Client: The site features a target leucine surrounded by antibody side chains. The target is an HPr family phosphocarrier protein from Butyricicoccus, possibly one domain of it.

Target sequence: KKEVPIQMITIEHTVSESVFVHAQVAAELTQKIKPLSSTVRLVKDNASVDANSILSIIGMSIKGGDHISFILSGDSEKQDAKTLSAYLSEKL

Starting antibody Fv, with each chain numbered sequentially: VH: EVQLVESGGGLVQPGRSLRLSCTTSGFTFSDYLMSWFRQAPGKGLEWVGFIVSTEDIVTAEYAAFVKGRFTISRDDSRSIAYLQMTSLKPEDTAVYYCSRLEFGENGDYYWGQGTLVTVSS VL: DILMTQTPLSLSVTPGQPASISCKSSQSLLASKTITFLYWYLQKPGQSPQLLIYEASKRYSGVPERFSGSGSGTDFTLKIRRVEAEDVGVYYCMQIAHNSYTFGQGTKVEIK

Predicted starting complex, target first:
């Protein structure tokens, strides 16, 4: 029996003041995350949800100025983190 | 005031098709995820699917029982959501509801009055 | 694959007496200590569903104070302190934590 080291990358992001995360924004975010091979969780405050869940993202009530983070886990987590960071910086 | 009105229900024979409409007003329709639910007579509530528009594409998700037979679509310019049902079975007999459900601190929860679909010979 | 189990499935209550309905989920609905993706609906005879409780314990606008929700994780309770005739109908718990809406089987509340 072999233990595998925990692999995770956390991206921190502050949501742009002009952004409201409604259903449309949540759907766009999941479209960006769905092609990634990493498991991605979205965190706001102490709440953690599956970042592929449109309904859960809407339920997080994310708005401008909120501090959120994404936790990526998987063999491609470094590349996936770069991809997601670029999207967040440009769109969120 | 937010309004959701379902229409298009009625009596249809097994194997036939029917399109339901959810006509909306009082909000910016294109910003919202729209859901369809159903309730067979004397039974509980069951989710059918939801649809949301993005800048580039329209995304829909469906309950497992629906796959392949129902299609959810929307016309954002007319503020209407649709449920296209094909290959209807007697077990599809239900009141169908559309809803706009926004979850979270300032969420609003709206359901239409429903439209009855009866699938019978 | 979320299973939502309500107990009891039927409840006969004398007006003015308390009622309690349990809802158990097969997986945790907890997002944080303050956010739980569990909702309670009431469907009165001949009507569409109406929201009573959101996020396990928060009353929706216009819902009487006699309704309260509690619980976290997988075990949830809806309580009615003093049942009134207008409270008859079927009560459902519902979850959204797993990118689907899943309802419990419903609890029919009747006046005895």
């Amino acid at each position: 029996k072999k233990e595998v080291p925990i692999q995770m990358i956390t991206i921190e992001h502050t949501v742009s003041e002009s952004v409201f995360v409604h259903a449309q924004v949540a759907a766009e975010l999941t479209q960006k995350i769905k092609p990634l091979s990493s498991t991605v969780r979205l965190v706001k405050d102490n709440a953690s949800v599956d970042a592929n869940s449109i309904l859960s993202i809407i339920g997080m009530s994310i708005k401008g100025g909120d501090h959120i983070s994404f936790i990526l886990s998987g063999d491609s987590e470094k590349q996936d983190a770069k991809t997601l960071s670029a999207y967040l910086s440009e769109k969120l | 005031e937010v309004q959701l009105v379902e229409s298009g229900g009625g009596l249809v024979q097994p194997g036939r098709s029917l399109r339901l409409s959810c006509t909306t007003s009082g909000f910016t329709f294109s910003d919202y995820l729209m859901s369809w639910f159903r309730q067979a007579p004397g039974k509980g509530l069951e989710w059918v699917g939801f649809i949301v528009s993005t800048e580039d594409i329209v995304t829909a998700e469906y309950a497992a029982f629906v796959k392949g037979r129902f299609t959810i679509s929307r016309d954002d310019s007319r503020s209407i959501a649709y449920l296209q049902m094909t290959s209807l079975k007697p077990e599809d007999t239900a009141v169908y509801y559309c809803s706009r459900l926004e979850f979270g601190e300032n969420g609003d929860y709206y359901w239409g009055q429903g439209t009855l679909v009866t699938v019978s010979s | 694959d979320i299973l939502m189990t309500q107990t009891p499935l039927s409840l006969s209550v004398t007006p003015g007496q308390p009622a309690s309905i349990s809802c158990k989920s097969s997986q945790s609905l907890l997002a944080s200590k303050t956010i739980t993706f569990l909702y309670w609906y009431l469907q009165k005879p001949g009507q569409s569903p109406q929201l009573l409780i959101y996020e396990a314990s928060k009353r929706y606008s216009g819902v009487p104070e006699r309704f309260s929700g509690s619980g976290s994780g997988t075990d949830f309770t809806l309580k009615i302190r003093r049942v009134e005739a207008e409270d008859v109908g079927v009560y459902y718990c519902m979850q959204i934590a797993h990118n689907s809406y899943t309802f419990g089987q419903g609890t029919k509340v009747e006046i005895k």

Consultant: That leucine is target L55, which lies in a helix against heavy L33 and F50 and light I96 and Y101. All structures and outcomes here are model predictions, untested by experiment.

Client: Should heavy D56→E + light I35→R bind worse than the parent sequence?

Consultant: No, predicted binding is about the same. Heavy 56 makes no lasting contact either way. In CDR-L1, light I35 grazes target A47, while arginine reaches M60 and hydrogen-bonds to the G59 and M60 backbone, to no evident benefit.

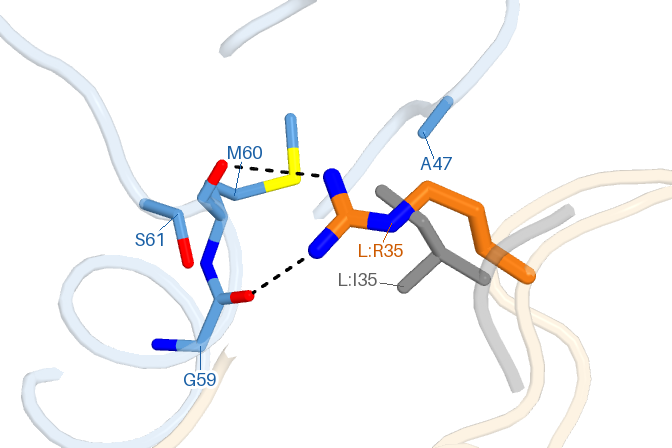
Light I35→R near target A47, G59, M60 and S61, with the old side chain gray, the new one orange and target residues blue. Here and below, any dashes link polar atoms that lie close in one sampled model; the text goes by what most predictions agree on, which may be fewer bonds.

Client: Would you expect heavy S30→T + light Y101→A to destabilise the complex?

Consultant: Yes, it is likely destabilised. Heavy 30 still only brushes target Q24. Alanine in CDR-L3 gives up the tyrosine's contact with target L55, and light A97 loses its hydrogen bond to S56. Uncovering the leucine is the likelier cause.

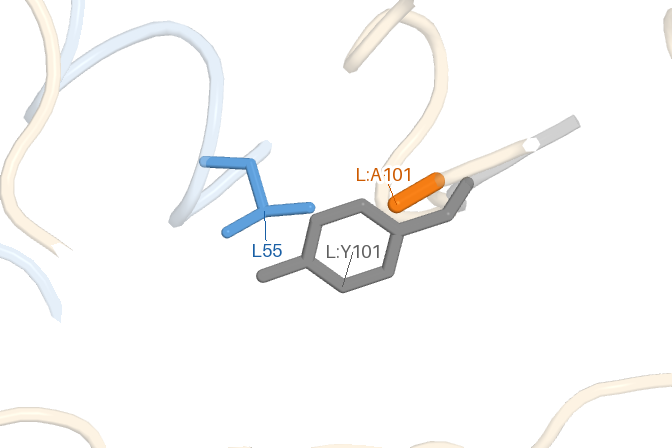
Light Y101→A beside target L55.

Client: Is heavy L33→W + light S32→R worth it?

Consultant: Probably not; predicted binding falls sharply. Heavy L33 normally meets target L55, and light S32 meets A47. Both replacements are much larger and may crowd the interface, but the mutant has no reliable pose to show this.

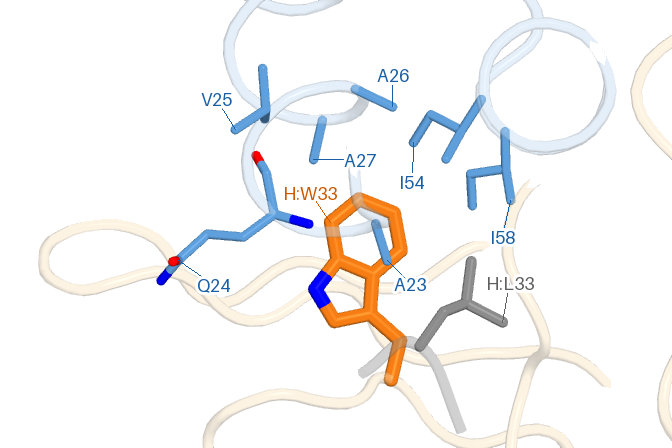
Heavy L33→W overlaid on the parent pose, near target A23 to A27, I54 and I58.

Client: Should heavy S53→K + heavy T54→S weaken binding?

Consultant: No, it should stay about level. In CDR-H2, serine gives up threonine's packing against target A27, E28 and Q31 but hydrogen-bonds to the Q24 backbone. The lysine's backbone also bonds to Q24, so gains may offset losses.

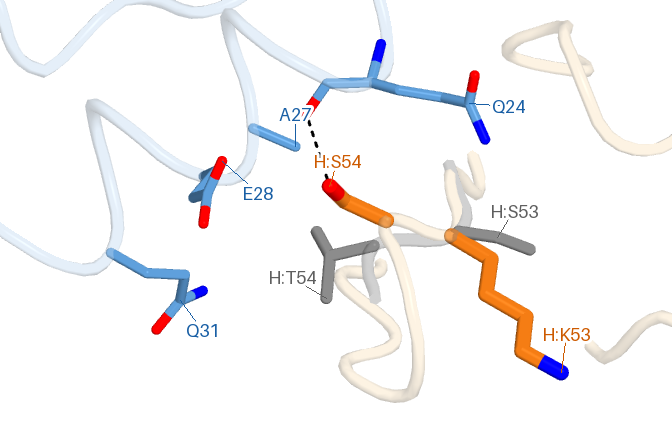
Heavy S53→K + T54→S beside target Q24, A27, E28 and Q31.

Client: Would heavy T54→E + light F37→Y destabilise the complex?

Consultant: Yes, that is the prediction. Glutamate loses threonine's contacts, perhaps repelled by target E28. Light F37 lies against target V49, S56 and G59, whereas tyrosine keeps only S56, adding a backbone hydrogen bond. Either loss could be responsible.

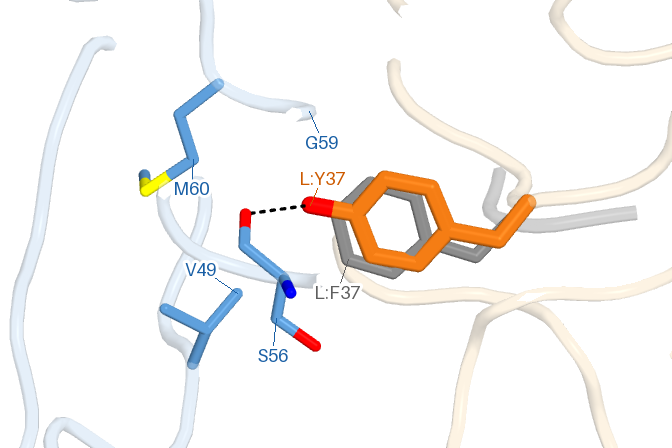
Light F37→Y near target V49, S56, G59 and M60.

Client: Is heavy Y32→D + heavy S53→L worthwhile?

Consultant: Not for binding; no change is expected. Before and after, these positions only skim target A23 and Q24, respectively. Heavy E102 gains a hydrogen bond to target H22 without tipping the balance.

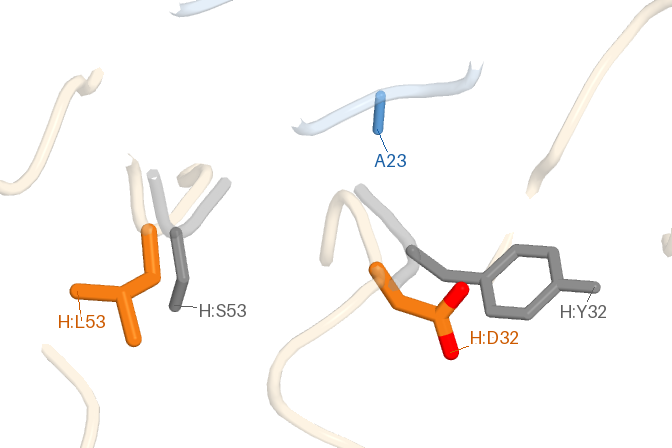
Heavy Y32→D + S53→L with target A23.

Client: Should light A31→S + light N99→E bind worse?

Consultant: No, about the same, although the modelled pose shifts. Light 31 loses its backbone bond with target S48. Light N99 hydrogen-bonds to target S53 and the I54 and L55 backbone, while the longer glutamate merely grazes L55. New heavy-chain packing against target H22, I54 and I58 may compensate.

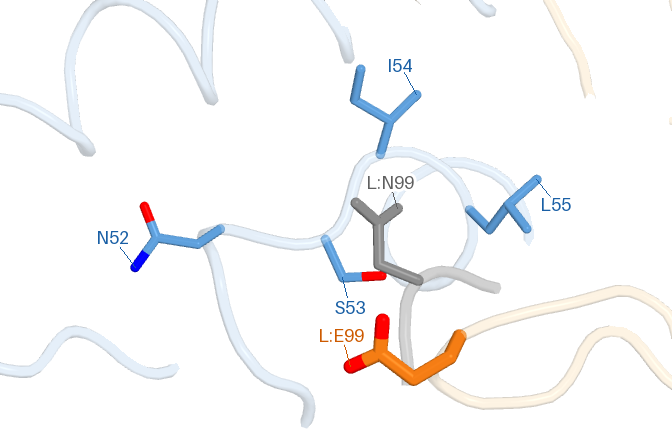
Light N99→E near target N52, S53, I54 and L55.

Client: Do you expect heavy L33→Y + heavy T54→Q to destabilise the complex?

Consultant: Yes, severely, by prediction. Larger side chains replace the leucine against target L55 and the threonine against A27, E28 and Q31. Crowding is plausible, but the model cannot place this mutant with confidence.

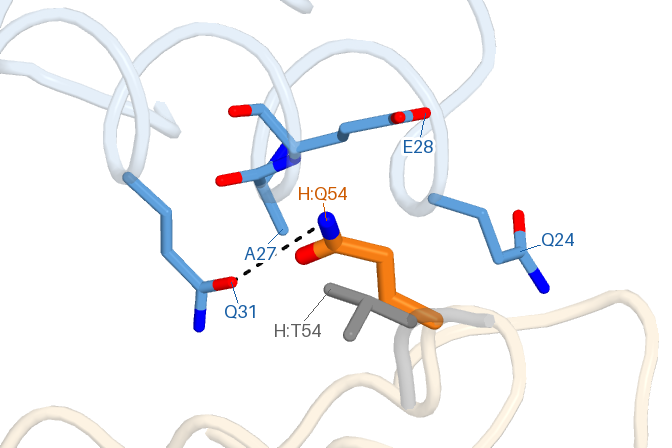
Heavy T54→Q near target Q24, A27, E28 and Q31.

Client: What about heavy V52→F + light N99→Y?

Consultant: A large drop in binding is predicted. Heavy V52 fits against target A23 and A27, and light N99 bonds to the backbone at I54 and L55. Aromatic rings may be too big for either spot, though no dependable pose emerges.

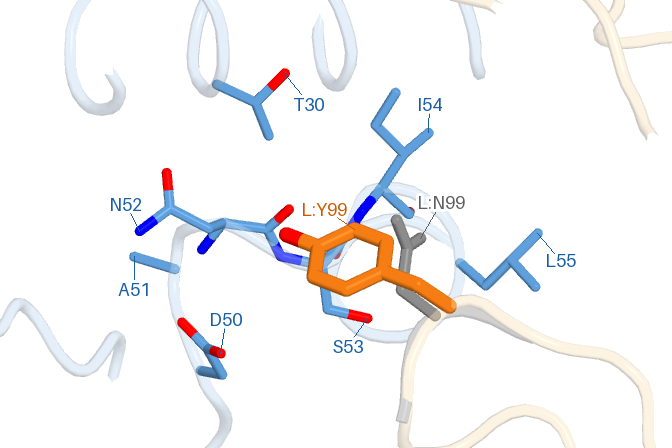
Light N99→Y overlaid on the parent pose, near target T30 and D50 to L55.

Client: Should heavy F50→I + heavy G104→K bind worse than the parent sequence?

Consultant: Yes, predicted binding is far worse. Heavy F50 covers target I54 and L55, and heavy G104 in CDR-H3 sits lightly against S61. Losing the ring or the glycine's flexibility could matter; with the pose uncertain, contacts cannot settle it.

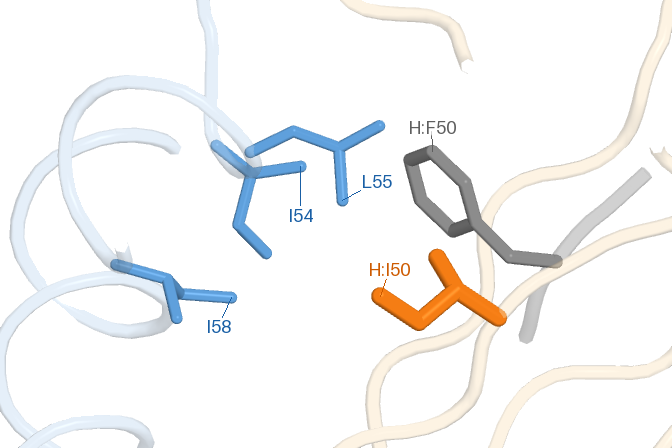
Heavy F50→I beside target I54, L55 and I58.

Client: Would light L30→V + light I96→S destabilise the complex?

Consultant: No, it is likely stabilised, and this mutant becomes the parent sequence. Light 30 has no persistent contact either way, and serine retains little of isoleucine's contact with target L55. However, heavy D31 gains backbone hydrogen bonds with target A23 and Q24, and heavy Y32 now rests on H22. Bonds to target Q31 and S56 are lost. Smaller side chains may let the antibody settle differently, but neither substitution is isolated.

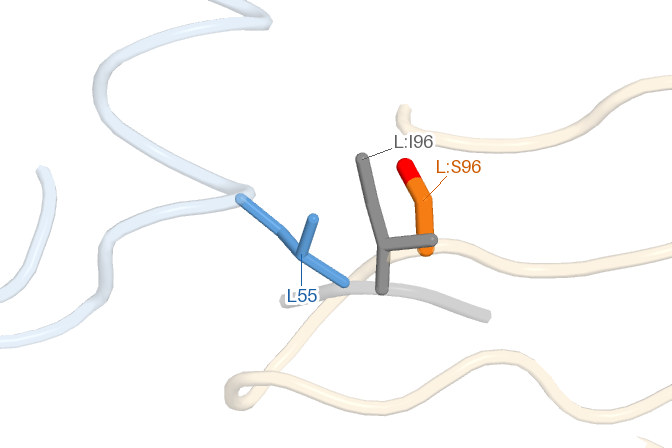
Light I96→S beside target L55.

Client: Is heavy Y32→K + light I35→Q worth making?

Consultant: Probably not; binding is predicted to fall. Glutamine keeps target A47 and adds M60. Lysine, though, loses tyrosine's contact with target H22, and heavy D31's backbone bonds disappear. The ring may matter now that it meets the histidine.

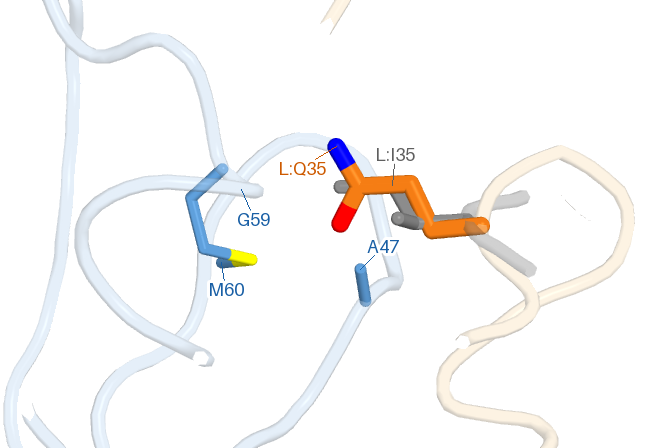
Light I35→Q near target A47, G59 and M60.

Client: Should heavy Y32→R + light S32→A bind worse?

Consultant: Yes, it should. Arginine still touches target H22, but heavy E102 loses its hold on H22 and A23. Alanine lacks the hydroxyl that light S32 offers the target S48 backbone. Both losses could contribute.

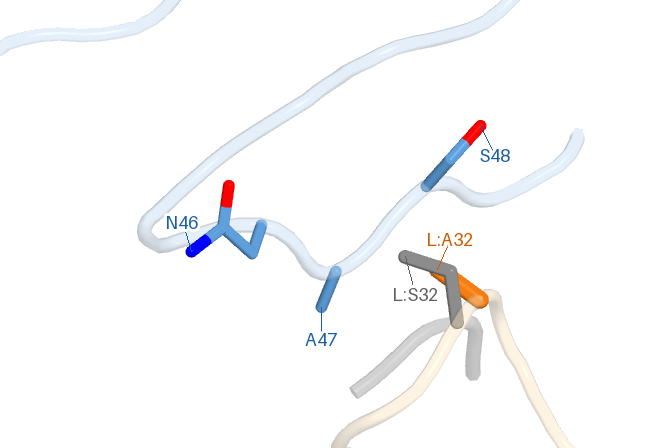
Light S32→A near target N46, A47 and S48.

Client: Would you expect heavy L33→H + light F37→W to destabilise the complex?

Consultant: Yes, a large destabilisation is predicted, with no trustworthy pose. Histidine puts a polar ring where leucine meets target L55 and I58. Tryptophan may overfill phenylalanine's place against V49, S56 and G59.

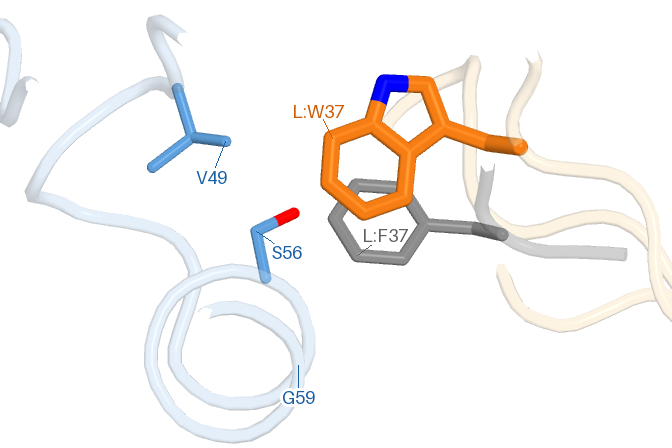
Light F37→W overlaid on the parent pose, near target V49, S56 and G59.

Client: Is heavy S30→L + heavy E105→F worth it?

Consultant: Probably not; weaker binding is predicted. Heavy 30 remains at the fringe of target Q24. Phenylalanine keeps glutamate's contact with target F20 and adds H22 and S61, but heavy Y32 leaves H22 and heavy E102 leaves A23. The new ring may displace more useful partners.

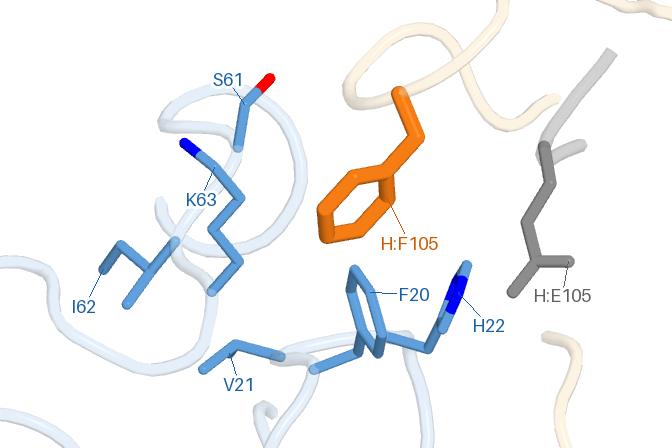
Heavy E105→F with the parent overlaid on the new pose, near target F20 to H22 and S61 to K63.

Client: Should heavy D56→E + light N99→D bind worse than the parent sequence?

Consultant: No, it should bind better, and both substitutions are kept. Heavy 56 again has no lasting contact. Aspartate preserves asparagine's bonds to the target I54 and L55 backbone and adds packing and a hydrogen bond with S53. Heavy Y32 also gains a bond to target H22. A short, negative side chain plausibly suits the exposed backbone NH groups where this helix begins, though the substitution is not tested alone.

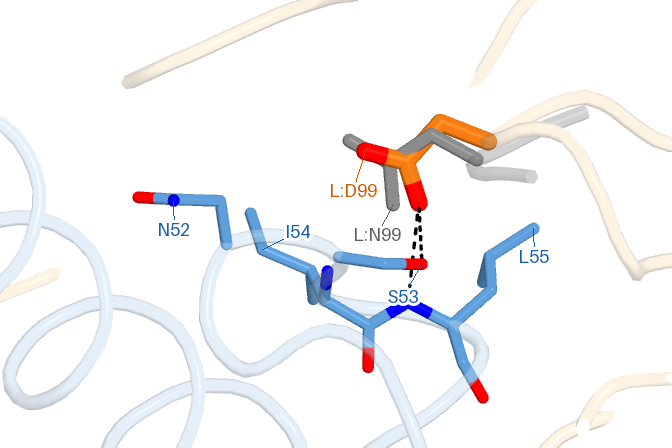
Light N99→D near target N52, S53, I54 and L55.

Client: Which design comes out best?

Consultant: That last mutant, carrying heavy D56→E + light L30→V + light I96→S + light N99→D. It is predicted to bind far better than the starting design, with moderate confidence in the interface.

Its sequence: VH: EVQLVESGGGLVQPGRSLRLSCTTSGFTFSDYLMSWFRQAPGKGLEWVGFIVSTEEIVTAEYAAFVKGRFTISRDDSRSIAYLQMTSLKPEDTAVYYCSRLEFGENGDYYWGQGTLVTVSS VL: DILMTQTPLSLSVTPGQPASISCKSSQSLVASKTITFLYWYLQKPGQSPQLLIYEASKRYSGVPERFSGSGSGTDFTLKIRRVEAEDVGVYYCMQSAHDSYTFGQGTKVEIK

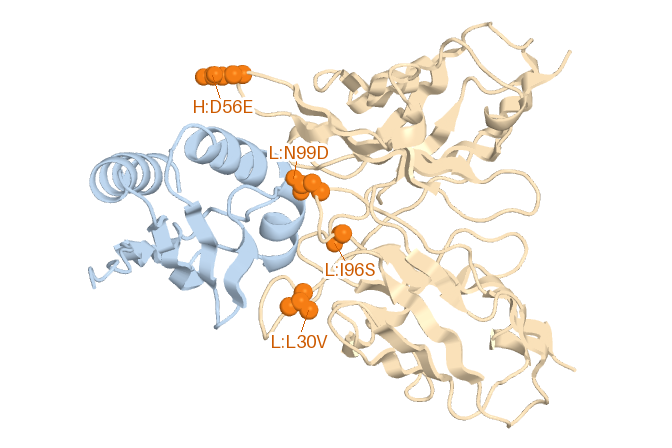
The final complex, with the target pale blue, the binder pale orange and side chains that differ from the start as orange spheres.

Client: What does this target want from a binder?

Consultant: The predictions favor hydrophobic cover for target L55 and I58, from heavy L33 and F50 and light Y101, with light F37 against target V49, S56 and G59. They favor a short hydrogen-bond acceptor at light 99, particularly aspartate, and small residues at heavy 52 and 54 along the helix bearing target A27.

Around target H22 and A23, they favor heavy Y32, heavy E102 and the backbone of heavy D31. At the target S48 strand, light S32 supplies a hydroxyl.

They disfavor rings at heavy 33, larger side chains at light 37, long ones at heavy 54, and positive charge at heavy 32 once it meets H22. Because substitutions come in pairs, each preference is an inference. Extra contacts at the rim bring no predicted gain by themselves in these mutants, so the safer course is to preserve the close fit at the centre.